The surface this antibody Fv covers is a patch of loops on a thioredoxin-like fold domain-containing protein from Hyphomicrobiales, bordered by the start of a helix and the end of a strand.

The target sequence is: MCAALLLAGAIGSARAAELLYVHDTGCPYCRAFDEQVRPAYGKTPEGRRAPLRQVEFRSTDLAAFALKRPVRYTPTFILVEGGTEIGRIEGFPGDEFFWSRLGQLLESVP

The starting design is: VH: EVQLQQSGAEVVRSGASVKLSCTASGFTISDFYMHWVKQRPEKGLEWIGWILGGDTTYYVPKFQGKATMTADTSSNTAYLQLSSLTSEDTAVYYCNAFRHGSSDWIDYWGQGTLVTVSA VL: DIVMTQSQKFMSTSVGDRVSITCKASQNIDNWLAWYQQKPGQSPKLMIYSASKRYTGVPDRFTGSGSGTDFTLTISNMQSEDLADYFCQQLYNFPLTFGAGTKLELK

The two are predicted to dock like this:
């Protein structure tokens, strides 16, 4: 009687990342991101790897994450994996530099 | 008392570089968007860009390669370097500290620095 | 780039007048507009933001109005210290851009 052993190697490789979007109403640089990037973000490869999650500035929702430092500016974009900060983009540097910096951060996430 | 104190007027030759300074008192520059704005009488006000946290920058495309913004948080001073100067660079340059507060904007301006580019 | 047009380069006025300065955006900018005052030899001073909100310390004779593409700064009961250049700025999208300004002068 041959018992076939299936070795289920559930390798918990790097989890899908999230990009936290720390937002404040009345912030003009949040307005610029919302116009230039946000409408198409989820349709990009970067956006599928790190879905956007809006978090209001000074909300208690940020306490759920292990951040490297407090948020001081809006917008602030924080790449998290498993609730832990990998890196951030502080401010909105325009769409071209936003994508470039996000791409650099995503290189550290499998 | 809040103040942005800019360095004095500069007269520089075409093709040279100049570095302007903007020192804050009464607040910490790393907490603000530090803008630079160019003003020429016939061209009005032009936004150059901003530096945030001493290292994150945005440049308006026409100023990329012309302007370099840096900051020294230990001296609470922002800098604007202008390279390859031409007569088109003759202007007053302002620094501006901006932040959206919890209910209001916070907006501070330096007194401006005149740069004159001679042939 | 979003172009901000102030069609009136100069306006003649008198103390006590009601003055309206206009600014037109080349596209919808909702209420993402600021007004600045600049006196000779001085830096710009923020007067109005979000189209209609007065900045701290600005007298209530200054009123901002409009949304979308057409904006107005109104000075009721104009005072001699209000003689200055007035600039609009859009903060809707990068690059942030200014109008060319409107200079208030005495008649």

The patch takes in target residues Asp24 to Gln36, Arg72 to Pro75, and Glu90 to Gly94. Target residues carry no prefix, while binder residues are marked H: for heavy or L: for light and numbered sequentially along each chain. All structures and effects on binding come from a computer model's assessment of the interface, with nothing measured. Each candidate is made from the best design so far, the incumbent, and compared with it.

Problem: What follows from H:L52V/L:F94Q, which pairs a swap in CDR-H2 with one in CDR-L3?

Solution: Predicted affinity is about unchanged, and the starting design stays. H:Leu52 rests against Tyr73 and Glu90, while the shorter valine reaches only Tyr73. L:Phe94 meets Tyr29, Ala32 and Phe92, while glutamine keeps only Tyr29. Either the lost contacts matter little or the swaps offset each other.

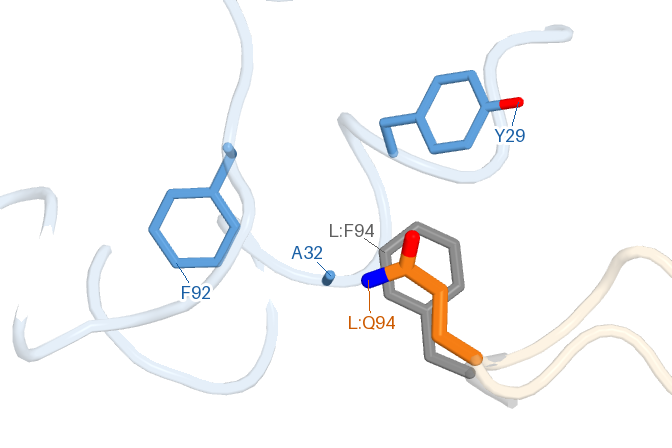
L:F94Q is shown with Tyr29, Ala32 and Phe92, the old side chain in gray, the new in orange and the target residues in blue. Here and below, any dashes link polar atoms that lie close in one sampled model; the description keeps to bonds found in a majority of the models.

Problem: How does L:Y92F, which removes a hydroxyl in CDR-L3, affect binding?

Solution: The calculation finds little difference, so the swap is not kept. L:Tyr92 lies against Arg31 and hydrogen-bonds to it. Phenylalanine gives up the bond but keeps the packing and also touches Glu35, suggesting that the hydroxyl is dispensable.

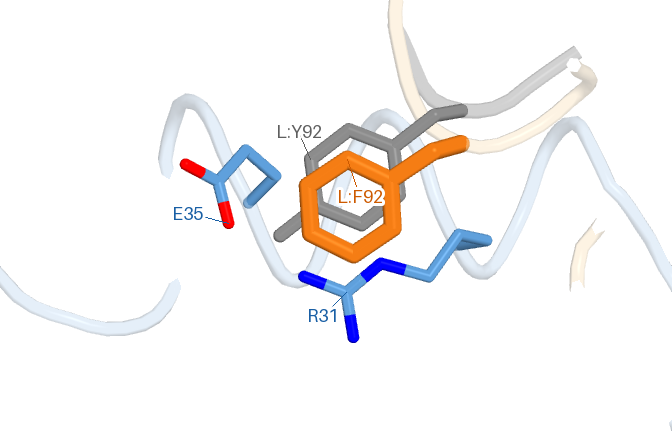
L:Y92F is shown beside target Arg31 and Glu35.

Problem: What happens one position earlier, with L:L91G?

Solution: Predicted affinity falls sharply. L:Leu91 sits against Pro28 at the start of the target helix, and with glycine the model cannot place the binder reliably. Losing that nonpolar contact, loosening the loop, or both could be responsible.

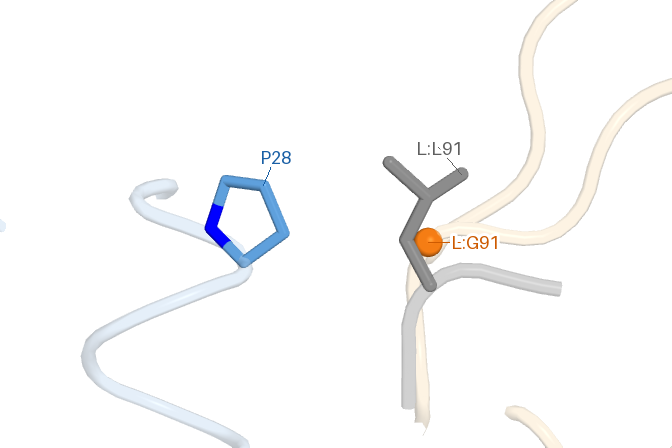
L:L91G is shown with target Pro28.

Problem: How does a flexible, positive side chain fare in L:Y92K?

Solution: This candidate is predicted to bind far more weakly. Tyrosine packs against Arg31, whereas the lysine variant has no dependable modelled arrangement. A plausible reason is that it removes the ring and brings a positive charge toward a positive arginine.

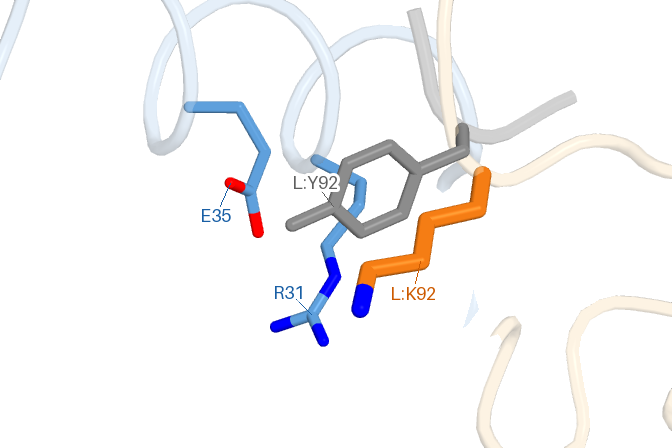
L:Y92K appears with target Arg31 and Glu35.

Problem: And what does lysine do next door, in L:N93K?

Solution: It is predicted to impair binding. L:Asn93 touches Gln36 and hydrogen-bonds to it. The longer, charged lysine may fit this stretch of helix poorly, but the variant's placement is too uncertain to show how.

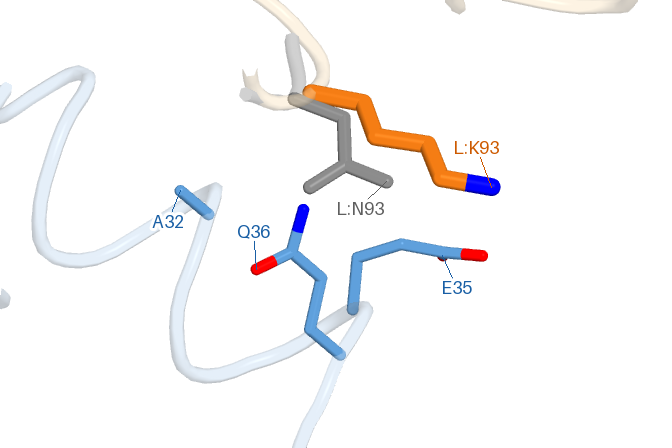
L:N93K is drawn with target Ala32, Glu35 and Gln36.

Problem: What is the effect of H:Y33G/H:G53P, in CDR-H1 and CDR-H2?

Solution: The result is a large predicted loss. H:Tyr33 lies against Tyr29 and hydrogen-bonds to the backbone of Thr74, while H:Gly53 only grazes Tyr73. No trustworthy complex emerges for the variant. Removing the ring could leave a gap and proline could distort its loop, but the two effects cannot be separated.

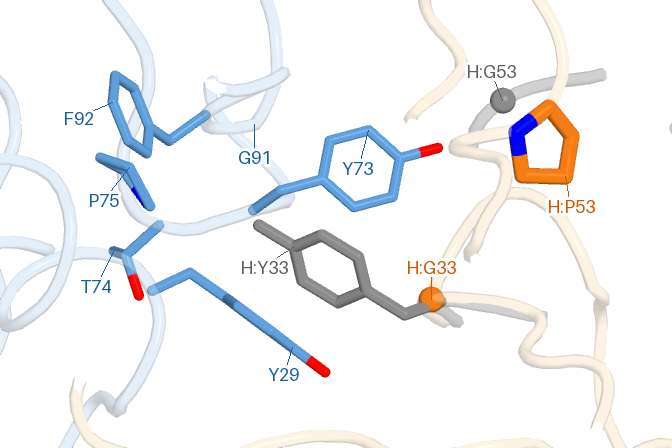
H:Y33G/H:G53P is overlaid on the earlier pose, among target residues including Tyr29, Tyr73 and Thr74.

Problem: What comes of H:D55G/L:F94S, which puts smaller residues in CDR-H2 and CDR-L3?

Solution: Predicted affinity rises greatly, and this candidate becomes the incumbent. Neither H:Asp55 nor its glycine replacement holds a lasting target contact, and serine gives up the packing of L:Phe94 on Tyr29, Ala32 and Phe92. New hydrogen bonds appear elsewhere, from the backbone of H:Gly53 to Tyr73 and from H:Thr56 to the backbone of Glu90. Glycine may let CDR-H2 settle closer, or shedding the phenylalanine may let the binder shift. Neither swap can take the credit alone.

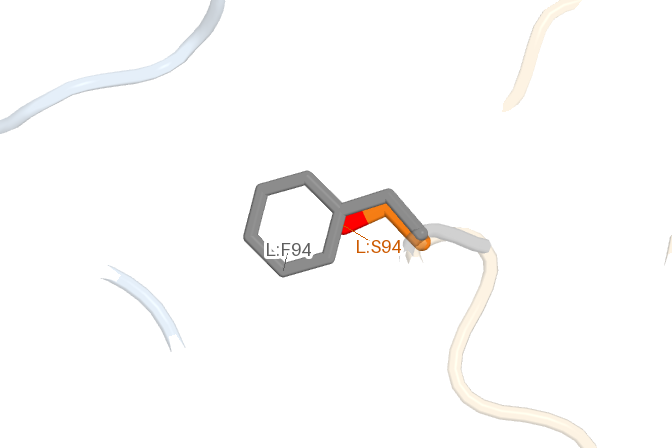
L:F94S is shown with no target residue near enough to draw.

Problem: How does the new incumbent respond to two ring-bearing residues, H:L52F/L:N93H?

Solution: The calculation strongly disfavors the pair. In the incumbent, H:Leu52 touches Tyr73 and L:Asn93 now hydrogen-bonds to Arg31. Either ring might crowd its site, but without a reliable structure the contacts cannot say which.

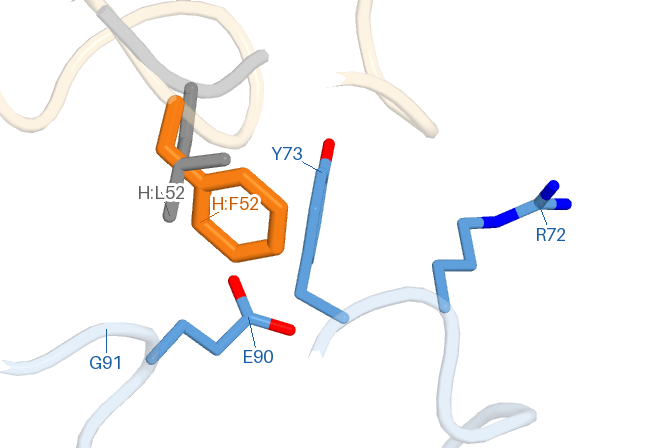
H:L52F is overlaid on the earlier pose beside target Arg72, Tyr73, Glu90 and Gly91.

Problem: What does adding a methyl group to CDR-H3 with H:G101A do?

Solution: It brings a predicted loss. H:Gly101 only brushes Asp24 and Gly26, while alanine gains a backbone hydrogen bond to Asp24, so the contacts do not explain the result. Perhaps the loop benefits from glycine's small size or backbone freedom.

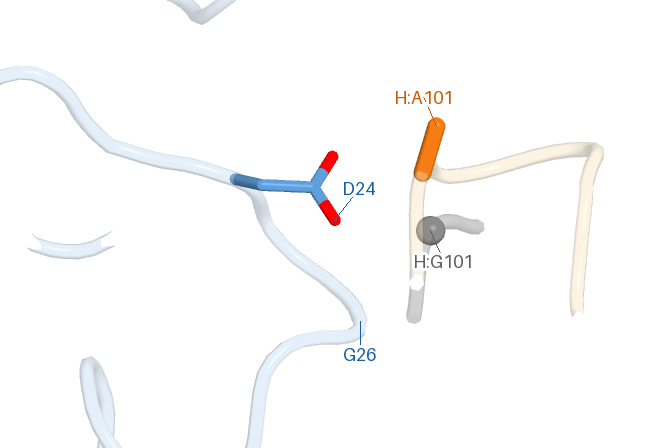
H:G101A is shown near target Asp24 and Gly26.

Problem: Where does H:Y33E/H:R99I, which alters charge in CDR-H1 and CDR-H3, leave the design?

Solution: It is predicted to bind much more weakly, with no well-defined position on the target. Replacing H:Arg99 removes a positive charge near Arg58, which might be expected to help. Glutamate, however, is a poor substitute for the ring of H:Tyr33 against Tyr29 and may not preserve the bond to Thr74. That could outweigh any relief, though isoleucine may carry its own cost.

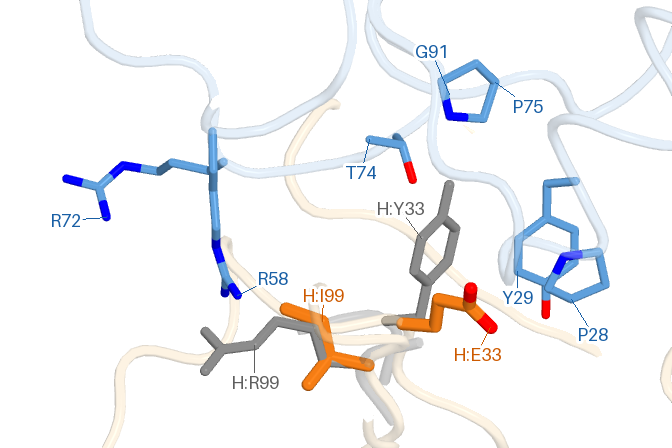
H:Y33E/H:R99I is overlaid on the earlier pose, with target residues including Tyr29, Arg58 and Thr74.

Problem: What does a negative charge in CDR-L3 bring with L:Y92E?

Solution: Predicted affinity falls. Here L:Tyr92 packs against Arg31 and makes a backbone hydrogen bond to it. Glutamate keeps the packing and forms a salt bridge instead, but it sits near the negative Glu35, and L:Asn93 loses its bond to Arg31. Since lysine also fares badly, the neighboring opposite charges on this helix seem to suit a neutral ring better than either charge.

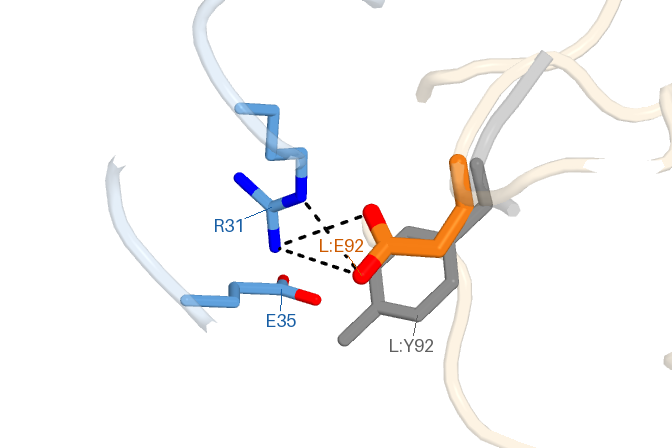
L:Y92E is drawn with target Arg31 and Glu35.

Problem: How does H:S30R/L:Y92V, in CDR-H1 and CDR-L3, compare with the incumbent?

Solution: It is predicted to impair binding severely. Arginine keeps the backbone hydrogen bond of H:Ser30 to Tyr73 but presses against the like-charged Arg72. Valine still touches Arg31, without tyrosine's backbone bond. Elsewhere, L:Asp30 gains packing and a salt bridge with Arg31 and H:Leu52 reaches Glu90, while H:Thr56 leaves Phe97 and L:Asn93 loses its bond to Arg31. Charge repulsion and the missing ring are both plausible causes.

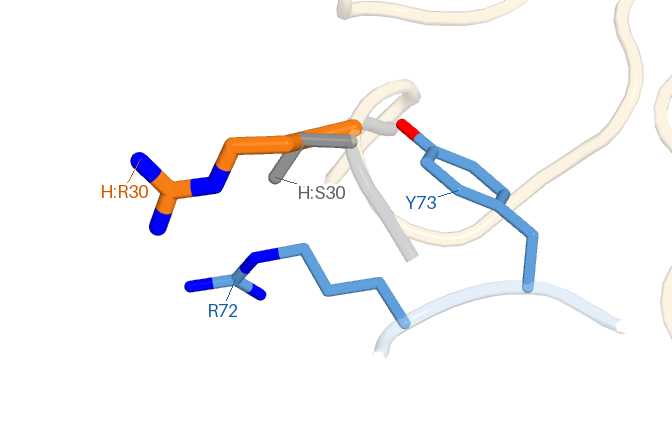
H:S30R appears with target Arg72 and Tyr73.

Problem: What happens when L:S94Q lengthens a polar side chain in CDR-L3?

Solution: This candidate is predicted to bind more tightly and becomes the incumbent. Serine has no persistent target contact, whereas glutamine reaches Ala32. H:Trp50 gains packing on Gly91, as do H:Leu52 and H:Thr56 on Glu90, although H:Thr56 parts from Phe97 and the bond from L:Asn93 to Arg31 goes. The extra reach may help seat the whole interface. The earlier, neutral candidate with this glutamine also has H:Val52 and H:Asp55 and is judged against phenylalanine, so it tests something different.

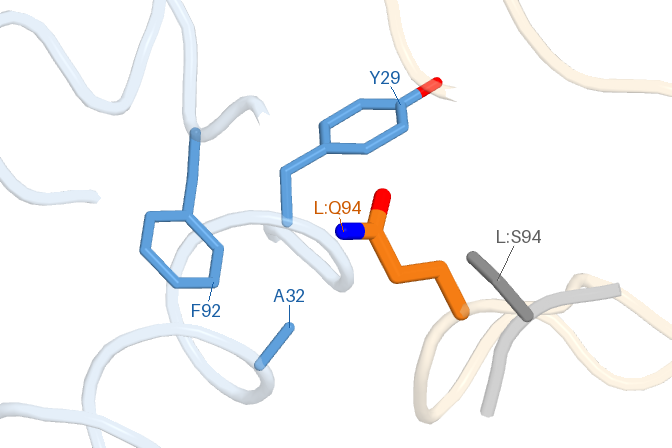
L:S94Q is shown with target Tyr29, Ala32 and Phe92.

Problem: What does proline do in CDR-H2, as H:L52P?

Solution: Predicted affinity drops steeply. H:Leu52 spans Tyr73 and Glu90, and the model finds no convincing fit for the variant. Valine appears tolerated here in a paired swap, so proline's backbone constraint may matter more than its shorter reach.

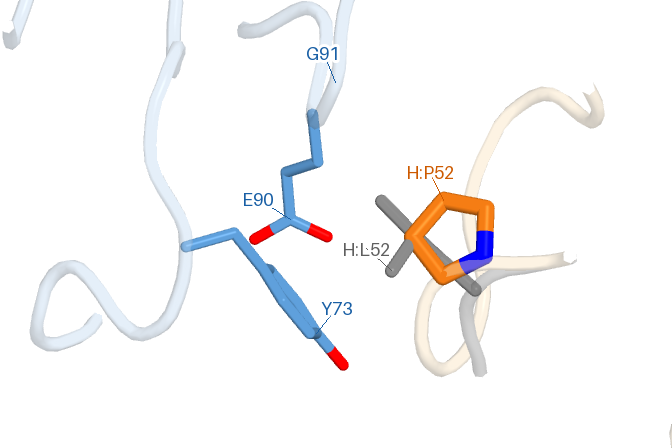
H:L52P is overlaid on the earlier pose near target Tyr73, Glu90 and Gly91.

Problem: How does exchanging one aromatic residue for another in CDR-H1, H:Y33W, turn out?

Solution: The swap is heavily disfavored by the calculation. H:Tyr33 now nestles against Tyr29 and Tyr73 while bonding to the Thr74 backbone, and the tryptophan variant cannot be placed with confidence. Its larger ring lacks the hydroxyl. This single swap, consistent with the glycine and glutamate pairs, suggests that the site calls for tyrosine's particular shape and hydrogen bonding.

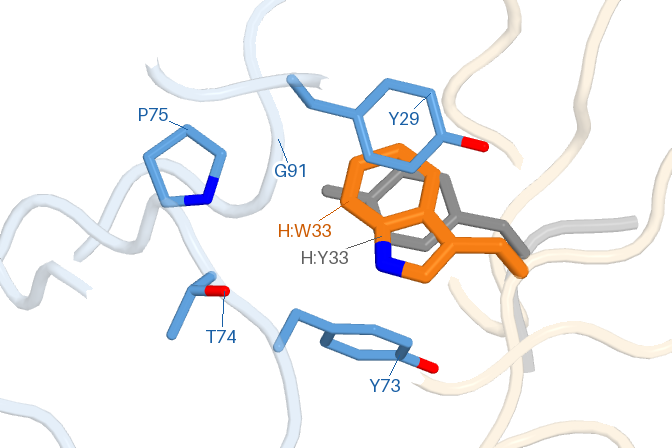
H:Y33W is drawn among target residues including Tyr29, Tyr73 and Thr74.

The best design overall carries H:D55G/L:F94Q, has a confidently modelled interface, and is predicted to bind far more tightly than the start.

Its sequence is: VH: EVQLQQSGAEVVRSGASVKLSCTASGFTISDFYMHWVKQRPEKGLEWIGWILGGGTTYYVPKFQGKATMTADTSSNTAYLQLSSLTSEDTAVYYCNAFRHGSSDWIDYWGQGTLVTVSA VL: DIVMTQSQKFMSTSVGDRVSITCKASQNIDNWLAWYQQKPGQSPKLMIYSASKRYTGVPDRFTGSGSGTDFTLTISNMQSEDLADYFCQQLYNQPLTFGAGTKLELK

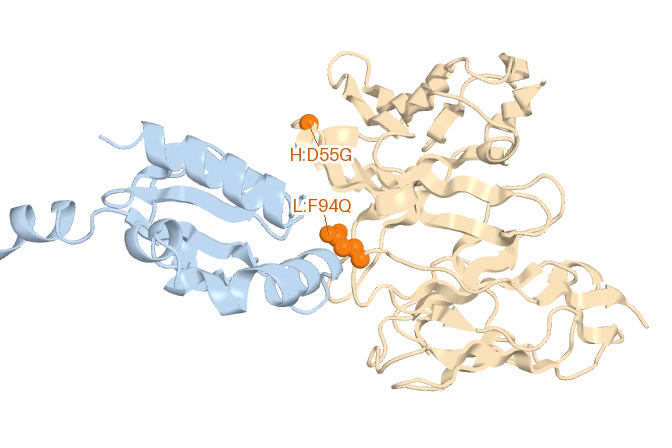
The whole final complex is shown with the target in pale blue, the binder in pale orange and the side chains that differ from the start as orange spheres.

Against this target, the predictions favor a core of rings around Tyr29. H:Tyr33, H:Trp50 and H:His100 pack against it, H:His35 hydrogen-bonds to it, and H:Tyr33 and H:His100 also bond to Thr74. Of these, only H:Tyr33 is tested by swaps. Nearby, H:Ser30 and the acidic H:Asp31 meet Arg72, while the aliphatic H:Leu52 covers Tyr73 and Glu90 and H:Thr56 bonds to the Glu90 backbone beside H:Gly55.

Along the target helix, the predictions favor leucine at L:91, a neutral aromatic ring at L:92 against Arg31, asparagine at L:93, which ends up bonded to Glu35, and glutamine over serine at L:94 against Ala32. They argue against replacing H:Tyr33, putting proline at H:52, enlarging H:Gly101, stripping the side chain from L:91, or placing either charge at L:92 or lysine at L:93. Less certainly, they also discourage a positive charge beside Arg72.